# Nanobody mutations against a Nocardiopsis immunity protein

A phenylalanine on a helix stood out in the otherwise largely acidic site on this target, a contact-dependent growth inhibition system immunity protein from Nocardiopsis. The binder was a 118-residue nanobody. All structures and outcomes described here came from model predictions, and none from experiment.

Target sequence: MSNIEEKYPTIKKLFITYLHQDWTIDGENLPDLFENLKALQGMSADLIQEINSLLSENYSNEDLDYIFFNRWLAGYEPDEDEGETWHDVLRQIRSISESYSQK

Starting nanobody: QVQLVESGGGLVQAGGSLRLSCAASGSTLSKYAVGWYRQAPGKQRDFLAVILRRGYTNYADSVKGRFTISRDNAKNTAYLQMNSLKVEDTAVYYCAALNTRNAAEQYWGQGTQVTVSS

Residues were numbered sequentially along each chain, without an antibody numbering scheme. At the start, the nanobody's CDR2 loop lay across the target's Phe69 helix and reached the acidic loop from Glu77 to Asp81. CDR3 touched that same loop, along with the target's Thr24 and Glu28. Each variant was made from the best design so far and compared with it.

## CDR2 and the helix face

Tyr56Gln, in CDR2, scored far below the starting design. The tyrosine had rested against the target's Asp65, Phe69 and Asn70, and with glutamine the complex could not be modelled with confidence. A flexible amide was probably a poor substitute for a broad ring.

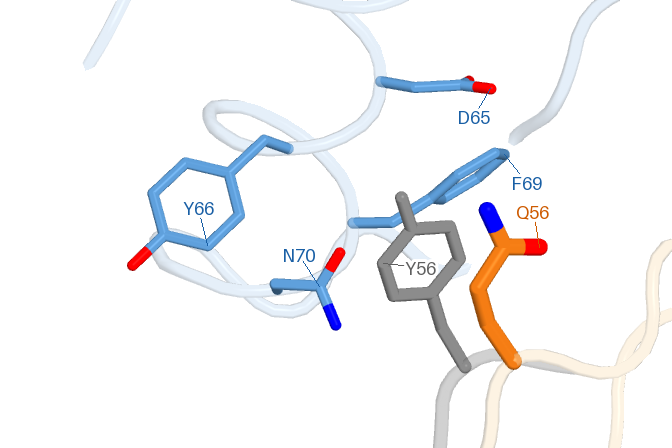
Tyr56Gln near target Asp65, Tyr66, Phe69 and Asn70, with the old side chain gray, the new one orange and target residues blue. The close-ups each come from a single predicted structure, whose polar contacts are dashed; the discussion ignores those that don't recur across predictions.

Asn58Gln, also in CDR2, left predicted affinity essentially unchanged. The longer amide kept the contact with the target's Leu73 and added hydrogen bonds to the backbone of Leu73 and Ala74. Such bonds may only replace ones made with water, and the mutation was not kept.

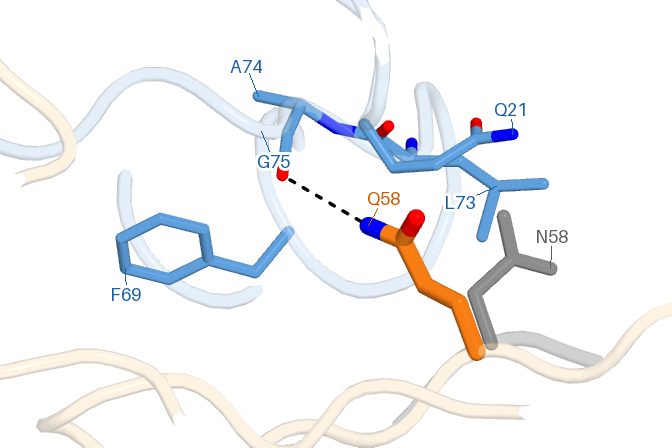
Asn58Gln with target Gln21, Phe69, Leu73, Ala74 and Gly75.

Tyr56Phe scored level with the starting design, which stayed in place. Phenylalanine covered the same target residues as tyrosine, although the binder's Arg54 lost touch with Phe69. Taken with the glutamine result, this suggested that the ring mattered and the hydroxyl was dispensable.

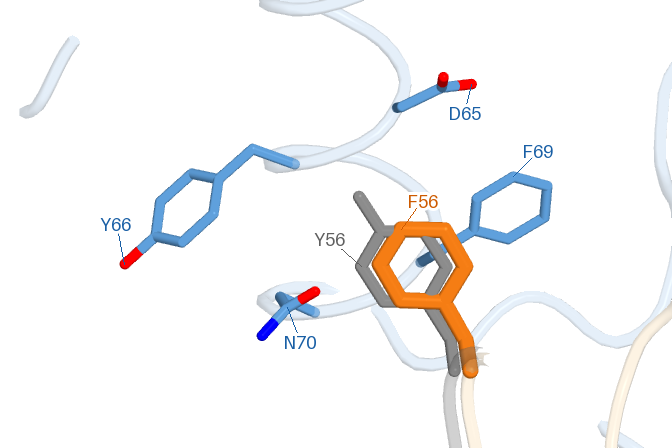
Tyr56Phe with target Asp65, Tyr66, Phe69 and Asn70.

Leu52Lys in CDR2 together with Ala104Arg in CDR3 was predicted to bind more weakly. Leu52 had sat against the target's Phe69 and Glu77, while Ala104 only grazed Glu28. The variant had no reliable pose, and neither mutation could be singled out. Adding positive charge near acidic residues was apparently not enough.

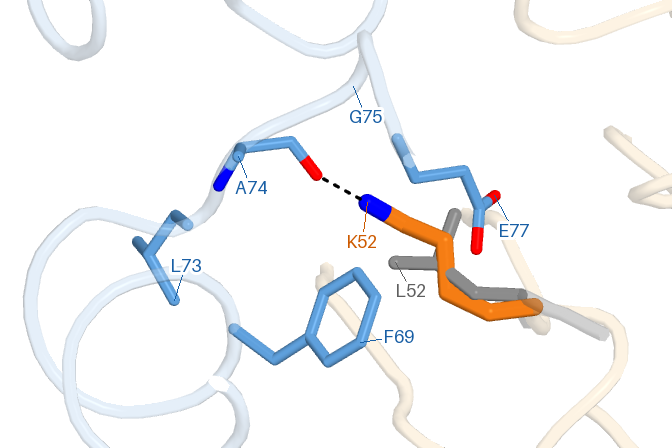
Leu52Lys with target Phe69, Leu73, Ala74, Gly75 and Glu77.

## The loop around Glu77

With Thr100Asn in CDR3, predicted affinity was lower. Threonine had nestled against the target's Gly75 and Glu77 and hydrogen-bonded to the latter. The asparagine variant's placement was uncertain, but threonine's compact, branched shape may have fitted this loop better.

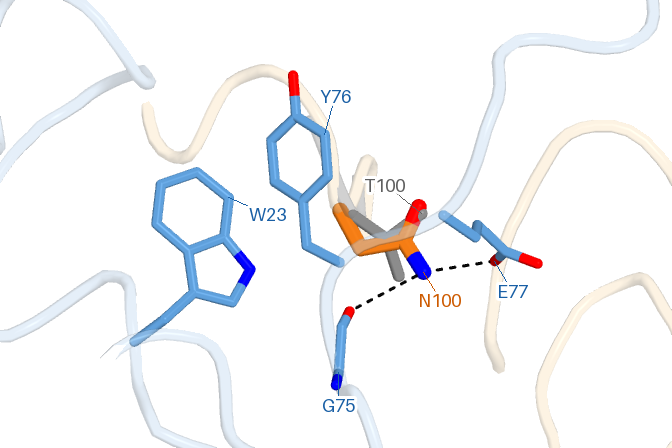
Thr100Asn with target Trp23, Gly75, Tyr76 and Glu77.

The CDR2 pair Arg53Pro and Asn58Ser scored far below the starting design. Arg53 had made a backbone hydrogen bond to the target's Glu77 and a salt bridge with Asp81, and Asn58 had touched Leu73. Proline has neither a charge nor a backbone NH, which made it a plausible cause, but the mutations were not separated and no dependable pose emerged.

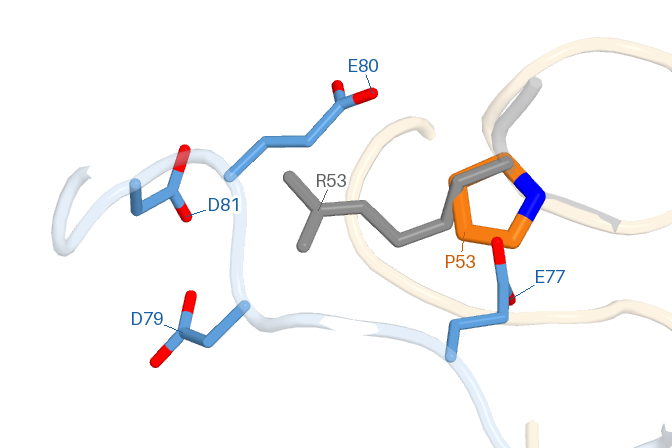
Arg53Pro, laid onto the earlier design's pose, with target Glu77, Asp79, Glu80 and Asp81.

Arg101Phe, in CDR3, was predicted to bind much more tightly and became the best design so far. Arginine had lain along the target's Tyr76, Glu77 and Asp79, forming a salt bridge with Asp79. Phenylalanine gave up that bridge and the Glu77 contact but stayed against Tyr76 and Asp79. A rigid ring beside the tyrosine was probably worth more than a flexible ion pair.

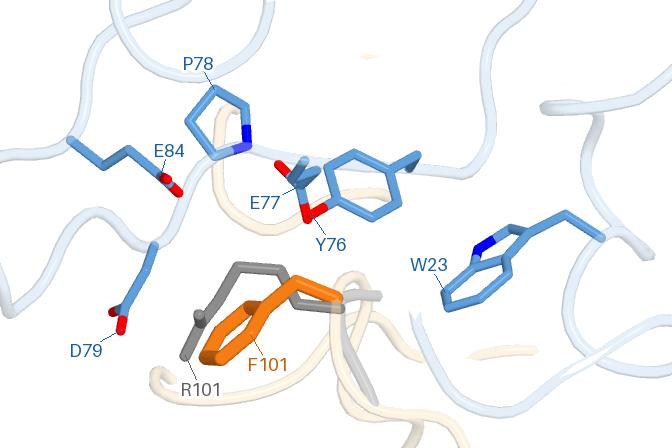
Arg101Phe with target Trp23, Tyr76, Glu77, Pro78, Asp79 and Glu84.

## CDR3 beside Trp23 and Glu28

Ala103Phe scored far below the best design so far, which now carried Phe101. Alanine had touched the target's Trp23, Thr24 and Glu28, with a hydrogen bond between its backbone and that of Glu28. Phenylalanine kept the bond, left Trp23 and reached Leu19, Gly27, Asn29 and Tyr76. The wider contact did not explain the result, though the ring may have crowded the loop.

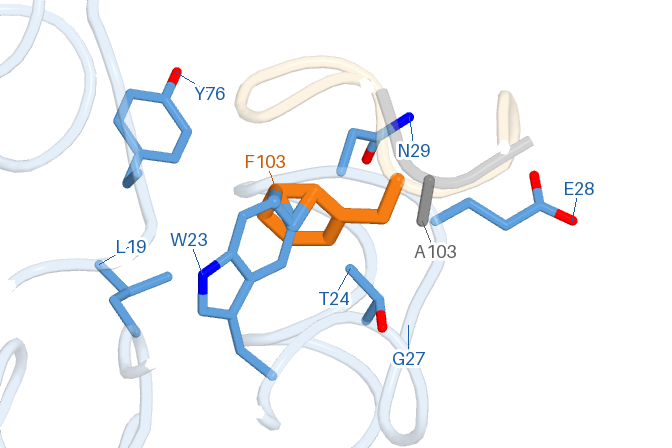
Ala103Phe with target Leu19, Trp23, Thr24, Gly27, Glu28, Asn29 and Tyr76.

Asn102Phe gave a much lower predicted affinity. The asparagine had only brushed the target's Trp23 and Glu28, and the variant could not be placed reliably. So little direct contact was at stake that the cause remained unclear.

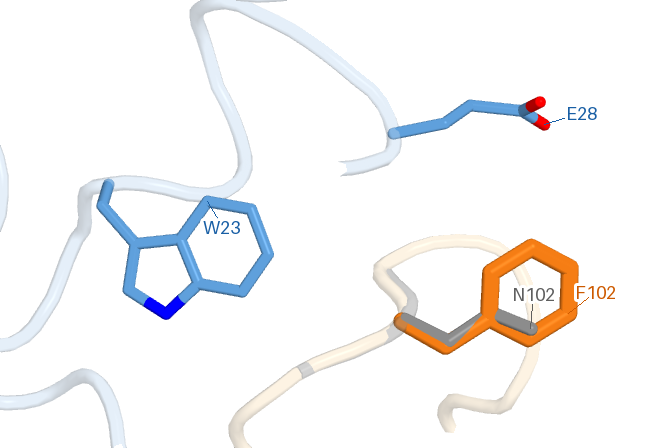
Asn102Phe with target Trp23 and Glu28.

## CDR2 and CDR3 along the acidic rim

Arg53Lys was predicted to bind more weakly. Lysine preserved both the backbone hydrogen bond and the packing at the target's Glu77, but lost the salt bridge with Asp81. Since the charge was the same, arginine's longer reach and forked tip probably made the difference.

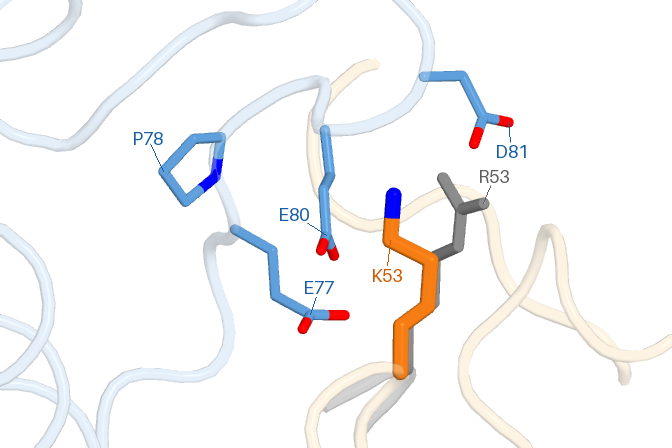
Arg53Lys with target Glu77, Pro78, Glu80 and Asp81.

Val50Ser with Leu52Val, both in CDR2, scored above the best design so far and replaced it. Position 50 still only skimmed the target's Gln21, and Val52 met Phe69 and Glu77 as leucine had. Elsewhere, framework Tyr37 gained a hydrogen bond to the target's Asp22, Arg53 gained contact with Glu80, and Thr100 lost its hydrogen bond to Glu77. Smaller side chains may have let the binder settle differently, but neither mutation could be credited alone.

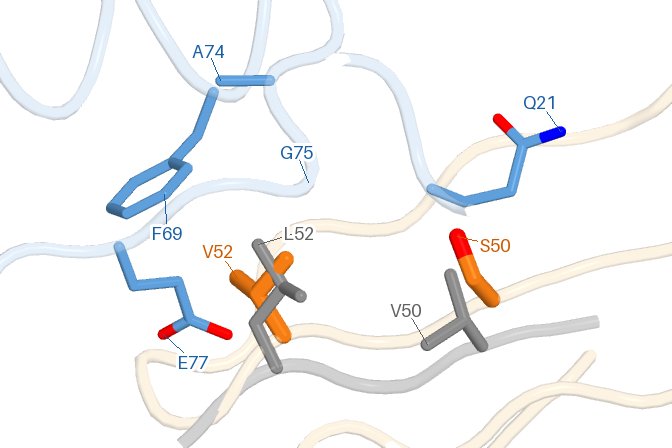
Leu52Val and Val50Ser with target Gln21, Phe69, Ala74, Gly75 and Glu77.

Predicted affinity was higher with Ala103Gly, which was carried forward along with Ser50, Val52 and Phe101. Glycine gave up alanine's packing on the target's Thr24 and Glu28 but kept the backbone hydrogen bond to Glu28. The binder's Ala104 now leaned on Glu28, and Gln106 hydrogen-bonded to Thr24. Together with the phenylalanine result, this suggested that CDR3 fitted best with minimal bulk here.

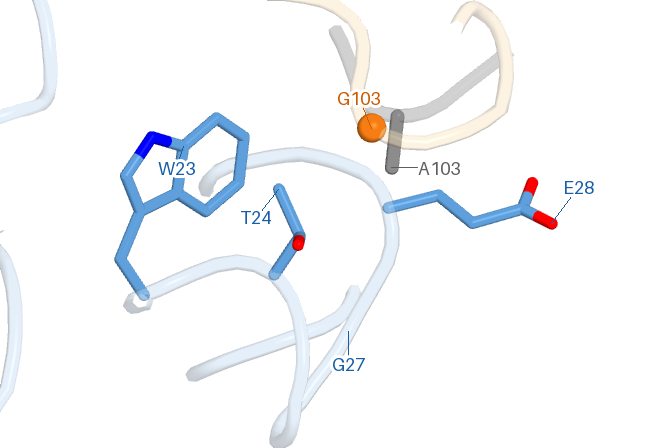
Ala103Gly with target Trp23, Thr24, Gly27 and Glu28.

Arg54Asn, in CDR2, was predicted to bind far more weakly. Arginine had formed a salt bridge with the target's Asp65, touched Phe69 and made a backbone hydrogen bond to Glu77. Asparagine stayed on Phe69, but offered Asp65 only a neutral hydrogen bond and lost the link to Glu77. This acidic spot seemed to need a long, charged side chain.

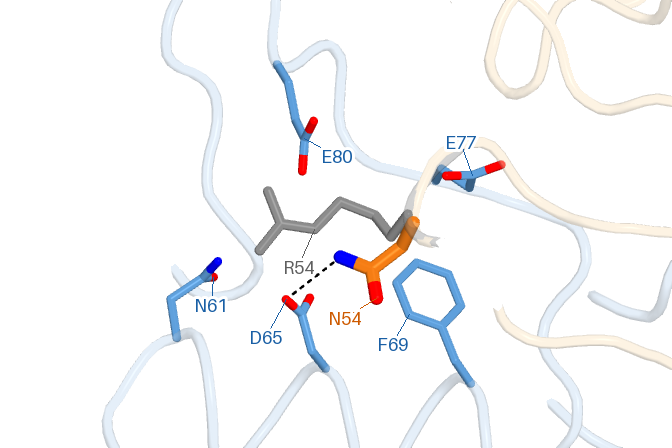
Arg54Asn with target Asn61, Asp65, Phe69, Glu77 and Glu80.

Asn99Lys, in CDR3, scored well below the best design so far. Asparagine had been at the fringe of the target's Trp23, and lysine remained just as marginal to Trp23 and Thr24, while Ala104 gained contact with Thr24. These changes did not account for so large a drop; the asparagine may have helped shape the loop.

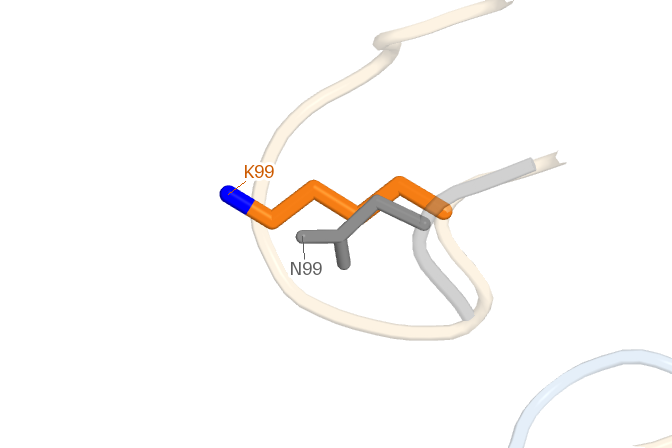
Asn99Lys, with no target residue close enough to be drawn.

For Arg53Tyr, predicted affinity was far lower. By then the arginine lay against the target's Glu77 and Glu80 and still paired with Asp81. The variant's pose was unreliable, but a neutral ring could not supply that salt bridge, consistent with the lysine result.

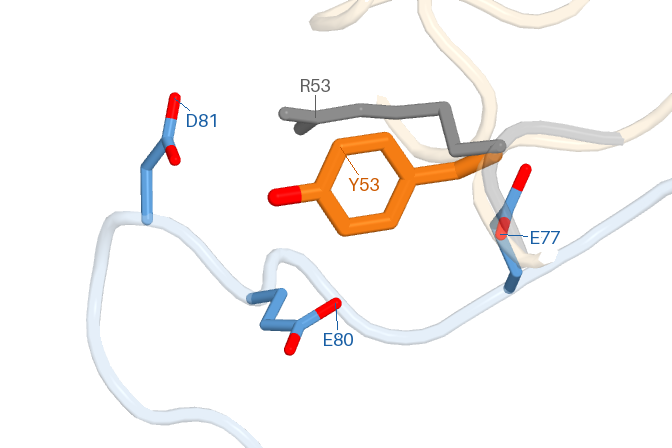
Arg53Tyr with target Glu77, Glu80 and Asp81.

## Position 56 and the helix face

Tyr56Leu scored far below the best design so far. Tyrosine had spanned the target's Asp65, Tyr66, Phe69 and Asn70, whereas leucine reached only Phe69. The binder's Tyr37 and Asn58 also lost hydrogen bonds to Asp22 and Gln21, respectively, although Ser50 gained one to Gln21. Hydrophobicity alone seemed unable to replace a flat ring.

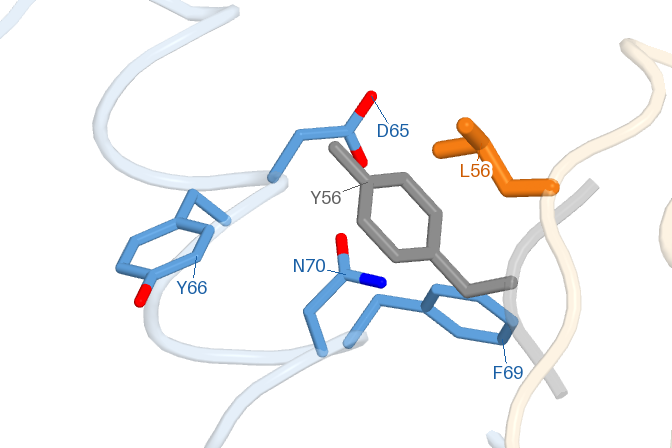
Tyr56Leu with target Asp65, Tyr66, Phe69 and Asn70.

Tyr56Ile combined with Gly103Leu was predicted to bind much more weakly. It removed the ring from the target's helix and added bulk where glycine's backbone had bonded to Glu28. No trustworthy pose was found, and the earlier variants suggested that either mutation could have contributed.

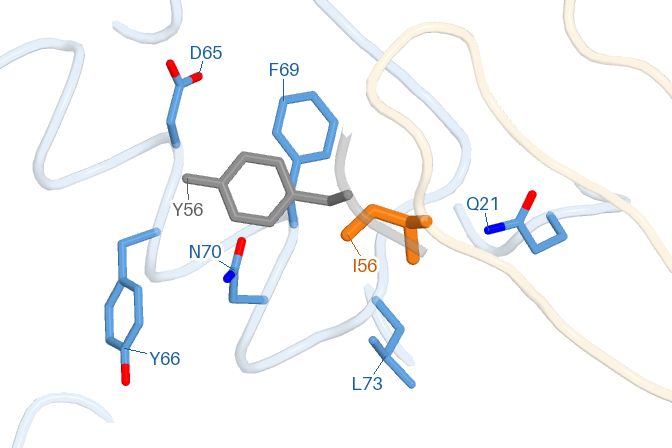
Tyr56Ile with target Gln21, Asp65, Tyr66, Phe69, Asn70 and Leu73.

## The whole interface

The best design overall carried Val50Ser, Leu52Val, Arg101Phe and Ala103Gly. It was predicted to bind far more tightly than the starting nanobody, and its interface was modelled with confidence.

Final nanobody: QVQLVESGGGLVQAGGSLRLSCAASGSTLSKYAVGWYRQAPGKQRDFLASIVRRGYTNYADSVKGRFTISRDNAKNTAYLQMNSLKVEDTAVYYCAALNTFNGAEQYWGQGTQVTVSS

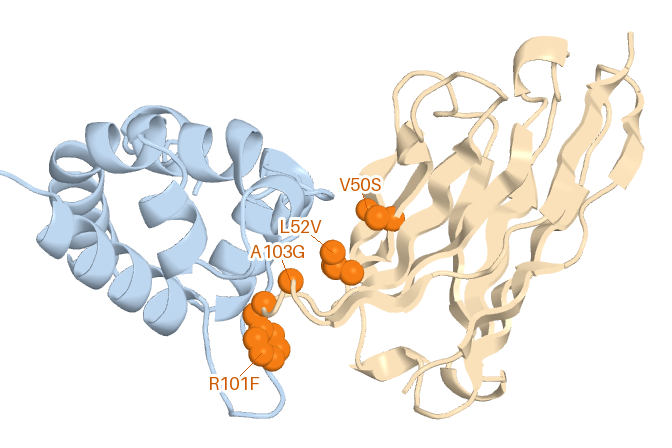
The final complex, with the target pale blue, the binder pale orange and side chains that differ from the start as orange spheres.

The predictions favored aromatic rings at two binder positions: tyrosine or phenylalanine at 56, across the target's Phe69 helix, and phenylalanine at 101, against Tyr76 and Asp79. They favored arginine at 53 and 54, paired with the target's Asp81 and Asp65. Small residues suited the rest: threonine at 100 against Glu77, glycine at 103 for the backbone bond to Glu28, and serine at 50 with valine at 52, tested only as a pair. Position 58 accepted either asparagine or glutamine.

The models argued against losing the ring at 56, replacing either CDR2 arginine, adding bulk at 103, or swapping the CDR3 asparagines for lysine at 99 or phenylalanine at 102. Acidic as the site was, they favored positive charge only at particular positions, and extra contacts alone were no guide to higher predicted affinity.